# Editing a minibinder against a GNAT family acetyltransferase

The target is an acetyltransferase (GNAT) family protein from Alphaproteobacteria.

Target sequence: MSRAKAHPALHLWKHRKDRQQTEEDATQGTMTTPITIKQLDPTDPIAIACLESYYTELAARFERGFDVSLSRDPEAQNMMPPLGAFFVAMSGGAALGCCGLKGDGSEVAEIKRLWVNPTARGMGLAQRLLAECEVAARGLGITVLRLDTNSALPEAERLYRKTGWTQIERFNDDPYPDLFFEKAVPVG

Starting minibinder sequence: GLSAREILRIYRAIFRGYNERLRELERELAATPRGDRARRAEILQQIQEVYELMKEAYAQYEEALAQ

A model of the two together, with the target as the first chain:
Amino acid sequence: MSRAKAHPALHLWKHRKDRQQTEEDATQGTMTTPITIKQLDPTDPIAIACLESYYTELAARFERGFDVSLSRDPEAQNMMPPLGAFFVAMSGGAALGCCGLKGDGSEVAEIKRLWVNPTARGMGLAQRLLAECEVAARGLGITVLRLDTNSALPEAERLYRKTGWTQIERFNDDPYPDLFFEKAVPVG
Amino acid sequence: GLSAREILRIYRAIFRGYNERLRELERELAATPRGDRARRAEILQQIQEVYELMKEAYAQYEEALAQ
Repeated sequence: MSRAKAHPALHLWKHRKDRQQTEEDATQGTMTTPITIKQLDPTDPIAIACLESYYTELAARFERGFDVSLSRDPEAQNMMPPLGAFFVAMSGGAALGCCGLKGDGSEVAEIKRLWVNPTARGMGLAQRLLAECEVAARGLGITVLRLDTNSALPEAERLYRKTGWTQIERFNDDPYPDLFFEKAVPVG
Repeated sequence: GLSAREILRIYRAIFRGYNERLRELERELAATPRGDRARRAEILQQIQEVYELMKEAYAQYEEALAQ
């Protein structure tokens, strides 16, 4: 059931803008344009394009047809301050990946919608996106991160196991995930 | 005035309460037979009302930060 919300465009500056500005200053050519990570409202057209790529890839991986409407996150508000954050990796004007931090106001939040364009894989970008979500979580007072994934996505499972996530019991009733992980956020 | 940190803490607590209420209503809806249309409509209306309160709280949060 969709619970679409009003979407005030709230994008607060943070030290991310300062870091993004510095990286842009260092790049002049298209052949060496660096990848920067930018915090966006999940309803921003760039964020939506990333989310559509995420859903398209999931649909292709599930033979019985992944029901996009069931996996659509109507909770965009929960991925914006003060509850969460949404990040997009950019090279020039092109979006190469995304990751969302979805919170409900408690000390526990979820990582959602982690995706990296296949052409940008193998460059540590997923790890960078997760790190940005962890920094945002610390700033919001979140102390535990959780995520779910599916064993049909072995690259995601390997990433979580190697970056300090611990497998835990199921914490939701979503029909598609079969693996669940947790990571502590240091008090900051 | 309140610091940005204090504003964040207050509004995170307000939103936590609304999100807890939404989960409660979603459980109630899931437990209500599909044929009980009147009760389901009541629950859906209550869910809508919580979303409206959250929209108002978000606007208040933004205004508080602007000060």

All structures and outcomes here are computed, not measured, with each edit's effect inferred from how a model rates the predicted interface.

## The middle of helix 2

The first design makes the edit I47M in the binder's helix 2, where the isoleucine has no consistent contact with the target. Predicted binding is essentially unchanged. Methionine finds no lasting partner either, so exchanging these hydrophobic side chains probably matters little to the interface. The starting sequence remains the current lead.

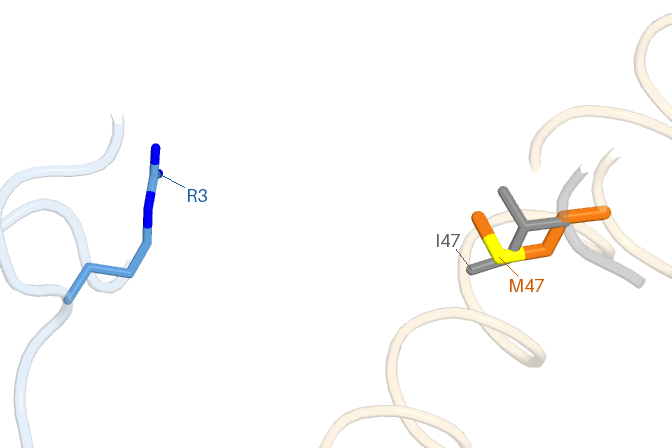
Binder edit I47M, with the old side chain in gray, the new one in orange and target residue R3 in blue. In every panel, a dashed line is a polar contact in that particular model; the text goes by what most predictions agree on, which may be fewer bonds.

Further along the helix, K55W replaces a lysine that also lacks a regular partner on the target. The design comes out about level with the current lead in the prediction and is set aside. The tryptophan rests against target Q77 and the binder shifts its position, so a new contact need not bring a net gain.

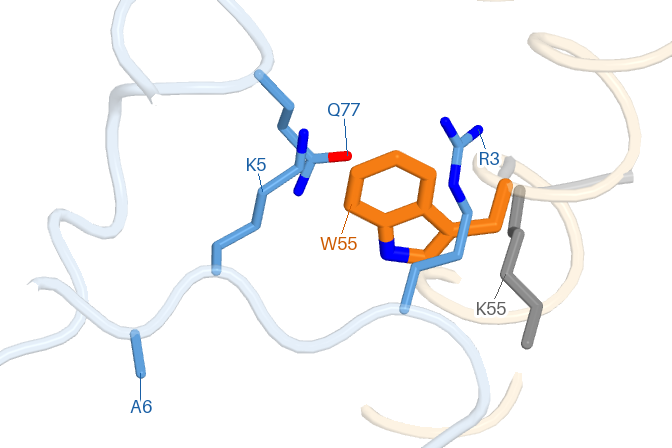
Binder edit K55W with target residues R3, K5, A6 and Q77.

## The target loops around D104 and P82

On helix 1, binder R16 lies against target loop residues G105 and S106, and R16F exchanges its flexible, charged side chain for an aromatic ring. Computed binding goes up, making this design the current lead. F16 keeps those neighbors, adds packing against target D104 and forms a backbone-to-backbone hydrogen bond with it. The flat ring may fit the loop more closely, helping the main chains meet.

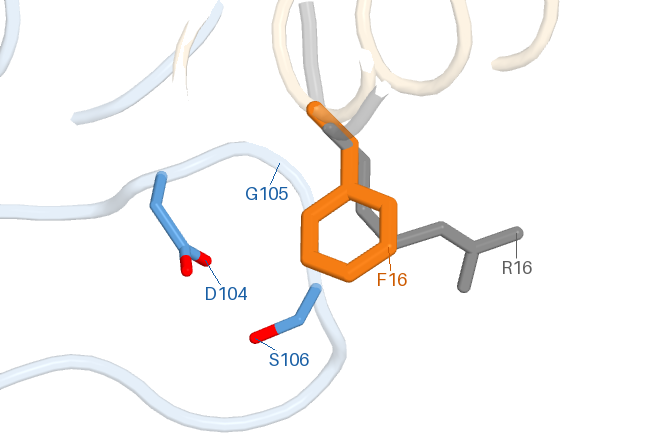
Binder edit R16F with target residues D104, G105 and S106.

Y61I changes a helix 2 tyrosine that sits against target P81 and P82. The predicted effect is strongly negative, and Y61 stays. The model cannot place this variant on the target with confidence, so its contacts are unknown. Aromatic rings often stack well on proline, and the shorter, branched isoleucine probably cannot offer the same surface.

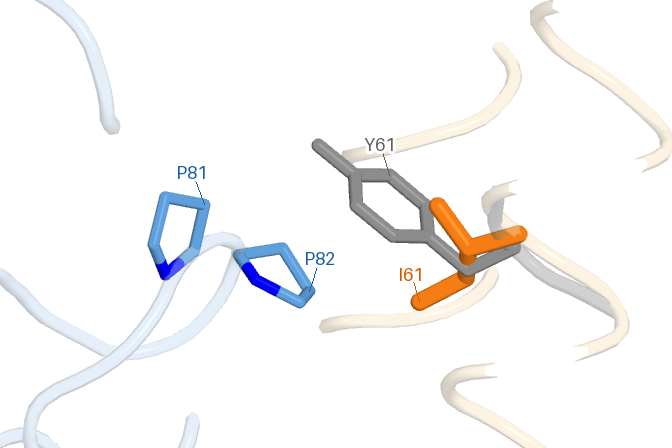
Binder edit Y61I, overlaid on the earlier design's pose, with target P81 and P82.

Next door, E62Y puts a tyrosine in place of a glutamate with no stable target contact. Computed binding hardly moves, and the edit is not kept. Y62 does form a hydrogen bond to the backbone of target P81, but this may only replace bonds that both groups would otherwise make with water.

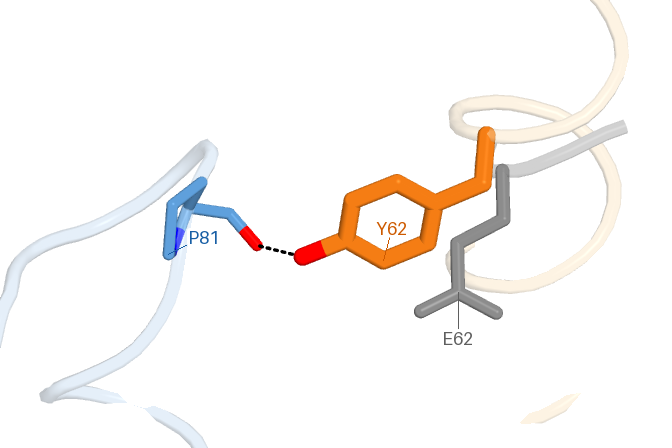
Binder edit E62Y with target residue P81.

Back on helix 1, E20Q removes the charge from another glutamate that does not regularly meet the target. By the model, this design is about as likely to bind as the current lead, which retains E20. The glutamine stays out of contact too, suggesting that the charge here has little bearing on the interface.

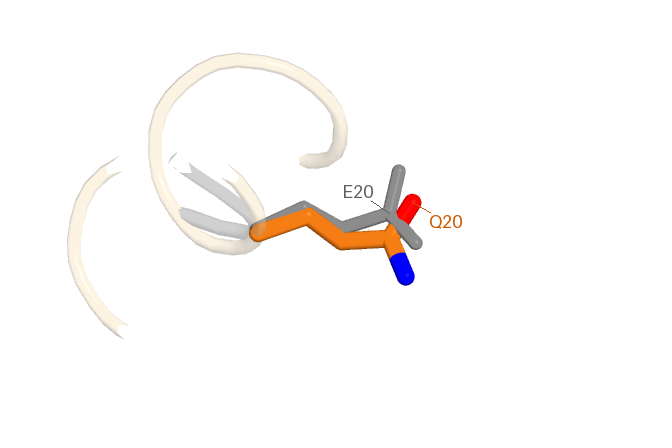
Binder edit E20Q, with no target residue near enough to show.

F16K swaps the ring lying across target D104, G105 and S106 for a lysine. The design comes out behind in the prediction, so F16 is retained. Lysine preserves the main-chain hydrogen bond and the contacts with target G105 and S106, but loses the packing against D104. Covering that aspartate appears more useful at this position than bringing a positive charge near it.

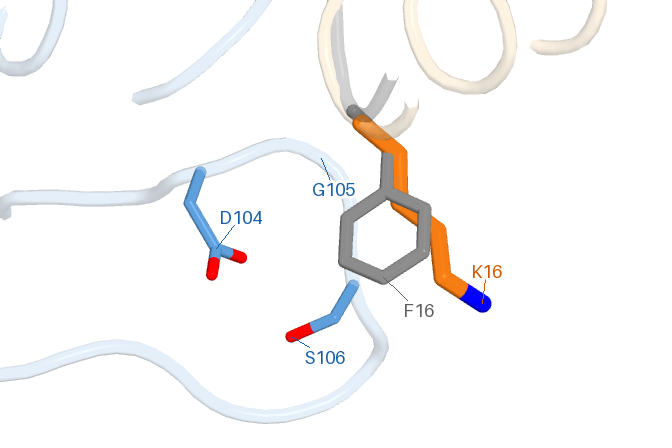
Binder edit F16K with target residues D104, G105 and S106.

One turn along, binder N19 nestles against target D104 and hydrogen-bonds to its backbone. With the edit N19R, predicted binding is sharply reduced, and the design is dropped. No reliable arrangement of the complex emerges. A plausible reading is that the short amide fits a spot where arginine is too long, whatever its attraction to the aspartate.

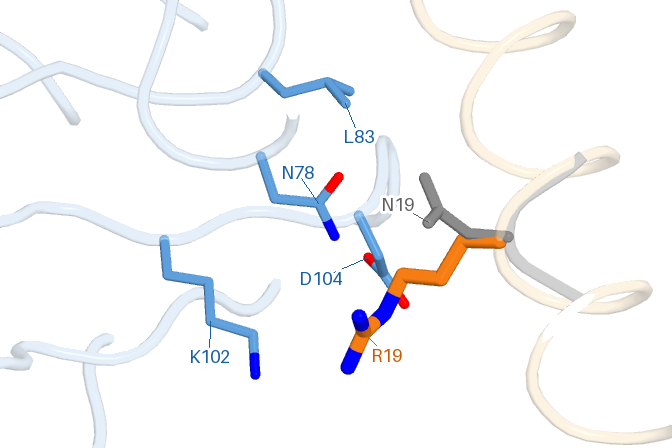
Binder edit N19R, overlaid on the earlier design's pose, with target N78, L83, K102 and D104.

## Target Q77 and the neighboring loops

K55W now appears in a binder carrying F16, where K55 only grazes target Q77. Computed binding goes down, and the lysine stays. W55 lies against target R72, Q77 and M80, while binder M54 also gains contact with Q77. These added contacts do not explain the decline. The same edit is neutral in the starting sequence, so its effect may depend on the rest of the binder.

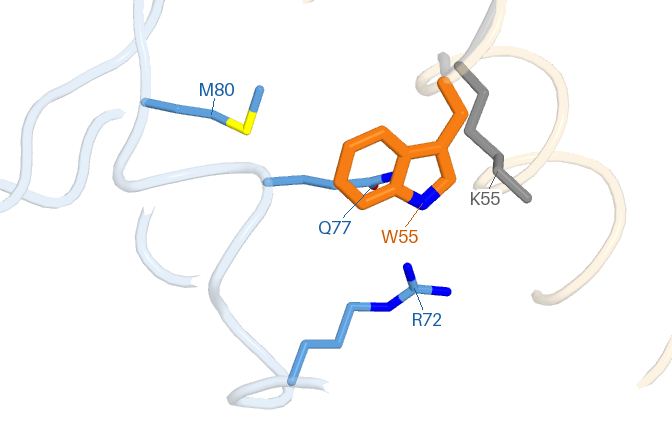
Binder edit K55W with target residues R72, Q77 and M80.

Y61K puts a flexible, charged chain in place of the ring resting on target P81 and P82. The model rates this design far less likely to bind, and it is discarded. K61 merely brushes target G139 and L140, and the binder moves. Binder L8 and R12 both lose their hold on target P82, with R12 picking up target E107 and G141. Taken with Y61I, this suggests that the tyrosine helps seat the whole binder on the prolines.

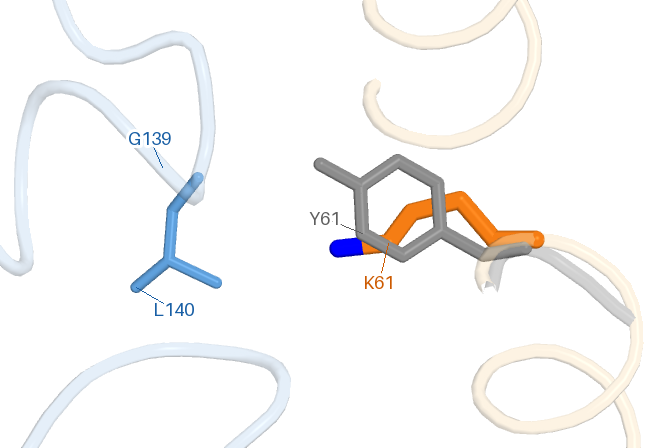
Binder edit Y61K, with the old binder overlaid on the new pose, beside target G139 and L140.

F16A trims the helix 1 side chain covering target D104, G105 and S106 to a methyl group. The predicted effect is negative, leaving the current lead in place. Alanine reaches only target G105, and the main-chain hydrogen bond disappears. Of the residues tried here, only phenylalanine packs against target D104, which may be why it outperforms both small and long, charged side chains.

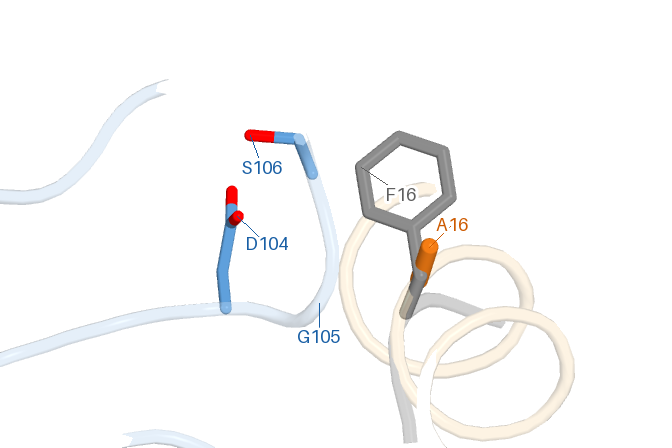
Binder edit F16A with target residues D104, G105 and S106.

Y58R alters a helix 2 tyrosine that, in the current lead, touches target M80 and P82 and hydrogen-bonds to the backbone of Q77. Predicted binding is improved, and this design, carrying R16F and Y58R, becomes the current lead. R58 gives up the P82 contact but keeps the others, adding hydrogen bonds to the target's P81 backbone and Q77 side chain. Binder M54 also settles against Q77. Arginine can donate hydrogen bonds in several directions, which likely suits the carbonyl oxygens along this stretch.

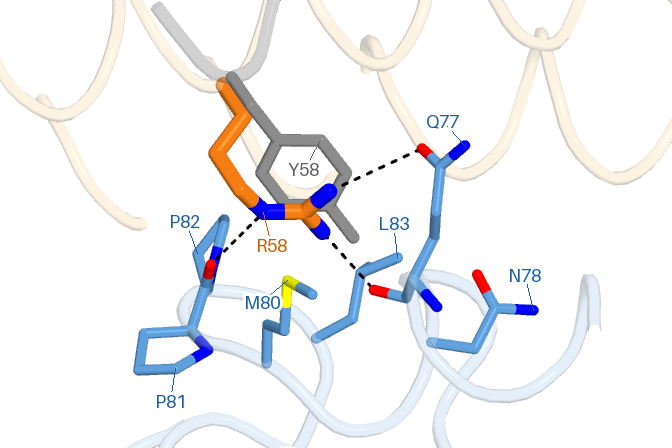
Binder edit Y58R with target residues Q77, N78, M80, P81, P82 and L83.

## Helix 1 near target P82 and L140

R12Y replaces a binder arginine that hydrogen-bonds to the backbones of target P82, S106 and L140 while lying against P82, G105 and L140. The design falls far behind in the prediction and is not carried forward. The model finds no trustworthy placement for it. Tyrosine's large, rigid ring may be unable to fit among these target segments and still reach their backbones.

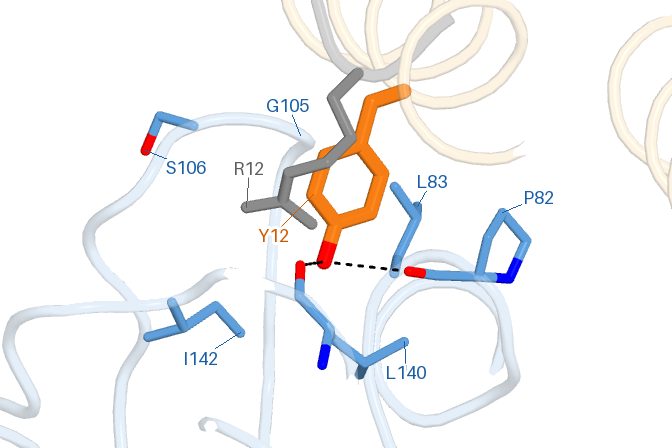
Binder edit R12Y with target residues P82, L83, G105, S106, L140 and I142.

A turn earlier, L8T puts a smaller, polar residue where leucine contacts target P82 and L140. The predicted effect is neutral, and the current lead keeps L8. Threonine only skims those residues, while binder R12 gains contact with target I142. Either the leucine's packing contributes little or the new contact makes up for it.

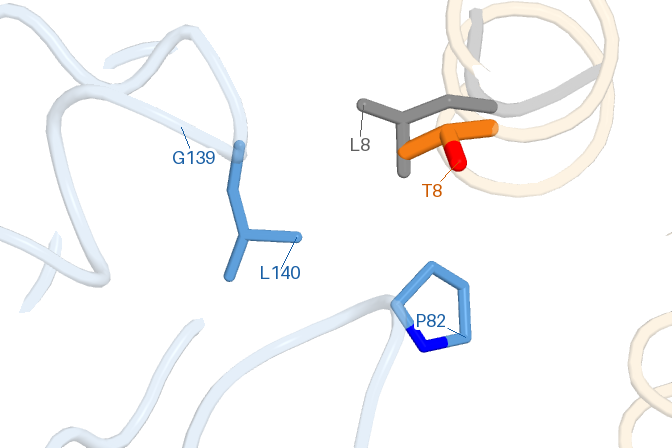
Binder edit L8T with target residues P82, G139 and L140.

Y11F removes the hydroxyl from a binder tyrosine in glancing contact with target P82. Computed binding holds steady, and the edit is left out. Phenylalanine touches the proline just as lightly, so the hydroxyl seems to do little at the interface.

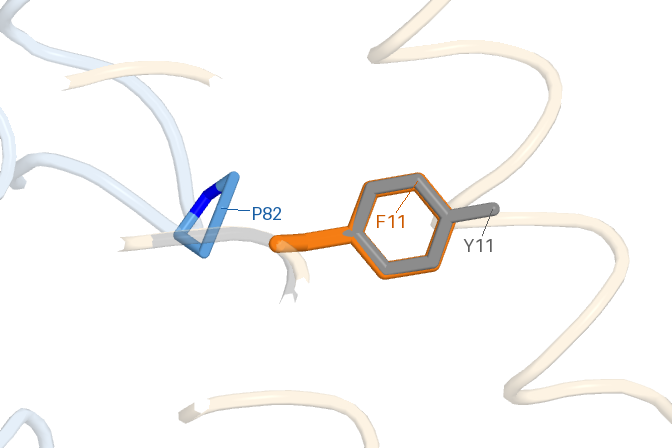
Binder edit Y11F, with the old binder overlaid on the new pose, beside target P82.

F15Y adds a hydroxyl to the binder ring that presses on target P82 and L83. Computed binding drops steeply, so F15 remains. Y15 still contacts both residues, but binder R58 loses its hydrogen bond to the side chain of target Q77. That loss alone may not account for so large an effect. Burying a polar hydroxyl in a snug hydrophobic site could also be costly.

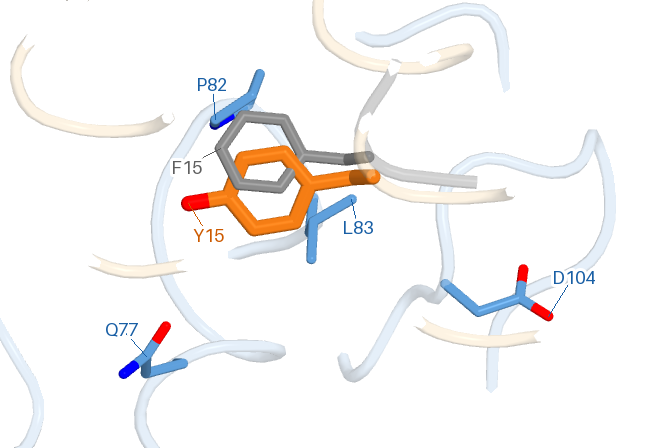
Binder edit F15Y with target residues Q77, P82, L83 and D104.

R12H puts a small, polar ring in place of the arginine spanning target P82, G105, S106 and L140. The design roughly ties with the current lead in the prediction, and R12 stays. Histidine keeps the hydrogen bond to the target's P82 backbone and the packing against P82 and G105. The links to target S106 and L140 vanish, as does binder Y61's contact with target P81. Set beside R12Y, this suggests that fitting next to P82 and bonding to its backbone matter more than arginine's full reach.

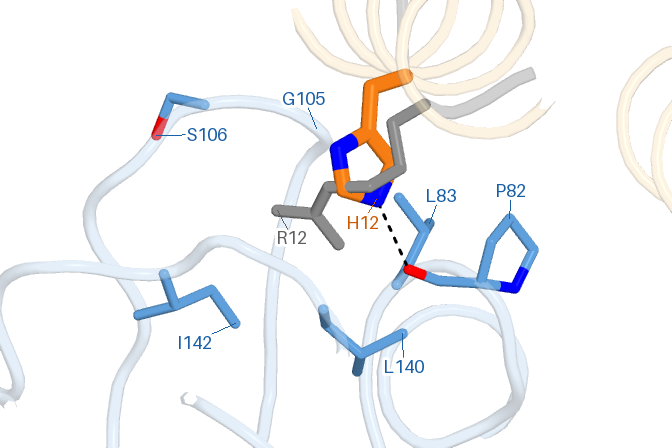
Binder edit R12H with target residues P82, L83, G105, S106, L140 and I142.

A4P changes an alanine near the start of helix 1 that has no persistent target contact. Predicted binding stays about the same, and the edit is not adopted. The proline does not engage the target either. It is probably tolerated because a helix's first turn does not need the backbone NH that proline lacks.

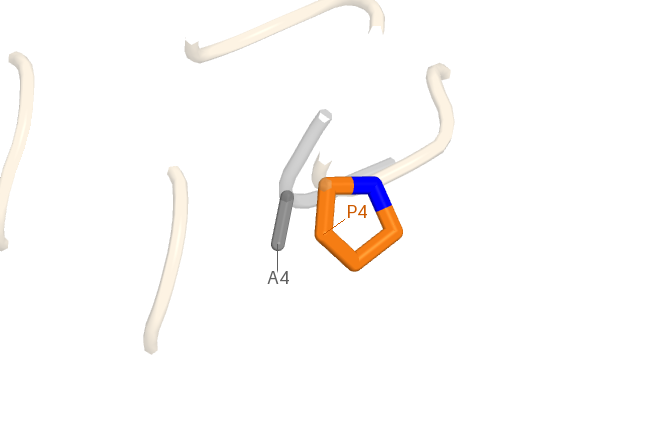
Binder edit A4P, with no target residue near enough to show.

## The whole interface

The best design overall carries R16F and Y58R. It comes out far ahead of the starting sequence in the prediction, and its interface is modelled with confidence.

Final sequence: GLSAREILRIYRAIFFGYNERLRELERELAATPRGDRARRAEILQQIQEVYELMKEARAQYEEALAQ

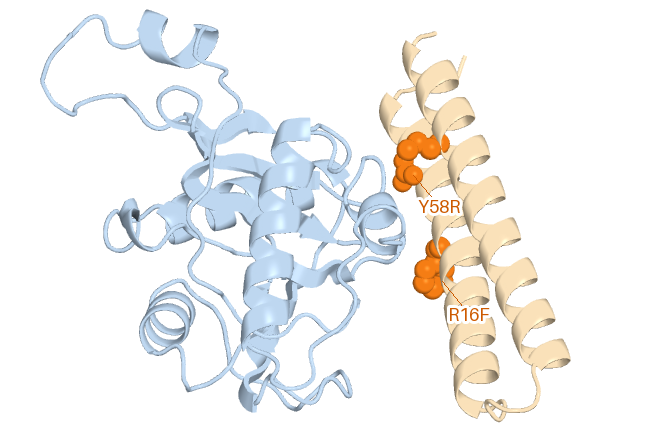
The final complex, with the target in pale blue, the binder in pale orange and the edited side chains F16 and R58 as orange spheres.

The predictions favor a binder that covers the target's P81, P82 and L83 with aromatic rings, using phenylalanine at binder position 15 and tyrosine at 61. Against the target loop from D104 to S106, they favor phenylalanine at 16 and a compact asparagine at 19, which in the final design also hydrogen-bonds to target N78.

Around these rings, the model prefers hydrogen-bond donors that reach the target's backbone: arginine at binder position 58, and arginine or histidine at 12. Binder R23 forms a salt bridge with target D104, and binder Y51 and M54 rest on target P74 and Q77 respectively, though no edit tests their importance. Binder positions 4, 8, 11, 20, 47 and 62 accept the edits tried without a predicted gain.

By the model, the binder substitutions most worth avoiding are tyrosine at 12 or 15, arginine at 19, and isoleucine or lysine at 61. Smaller predicted penalties come from giving up the ring at 16, or from adding tryptophan at 55 once that ring is in place.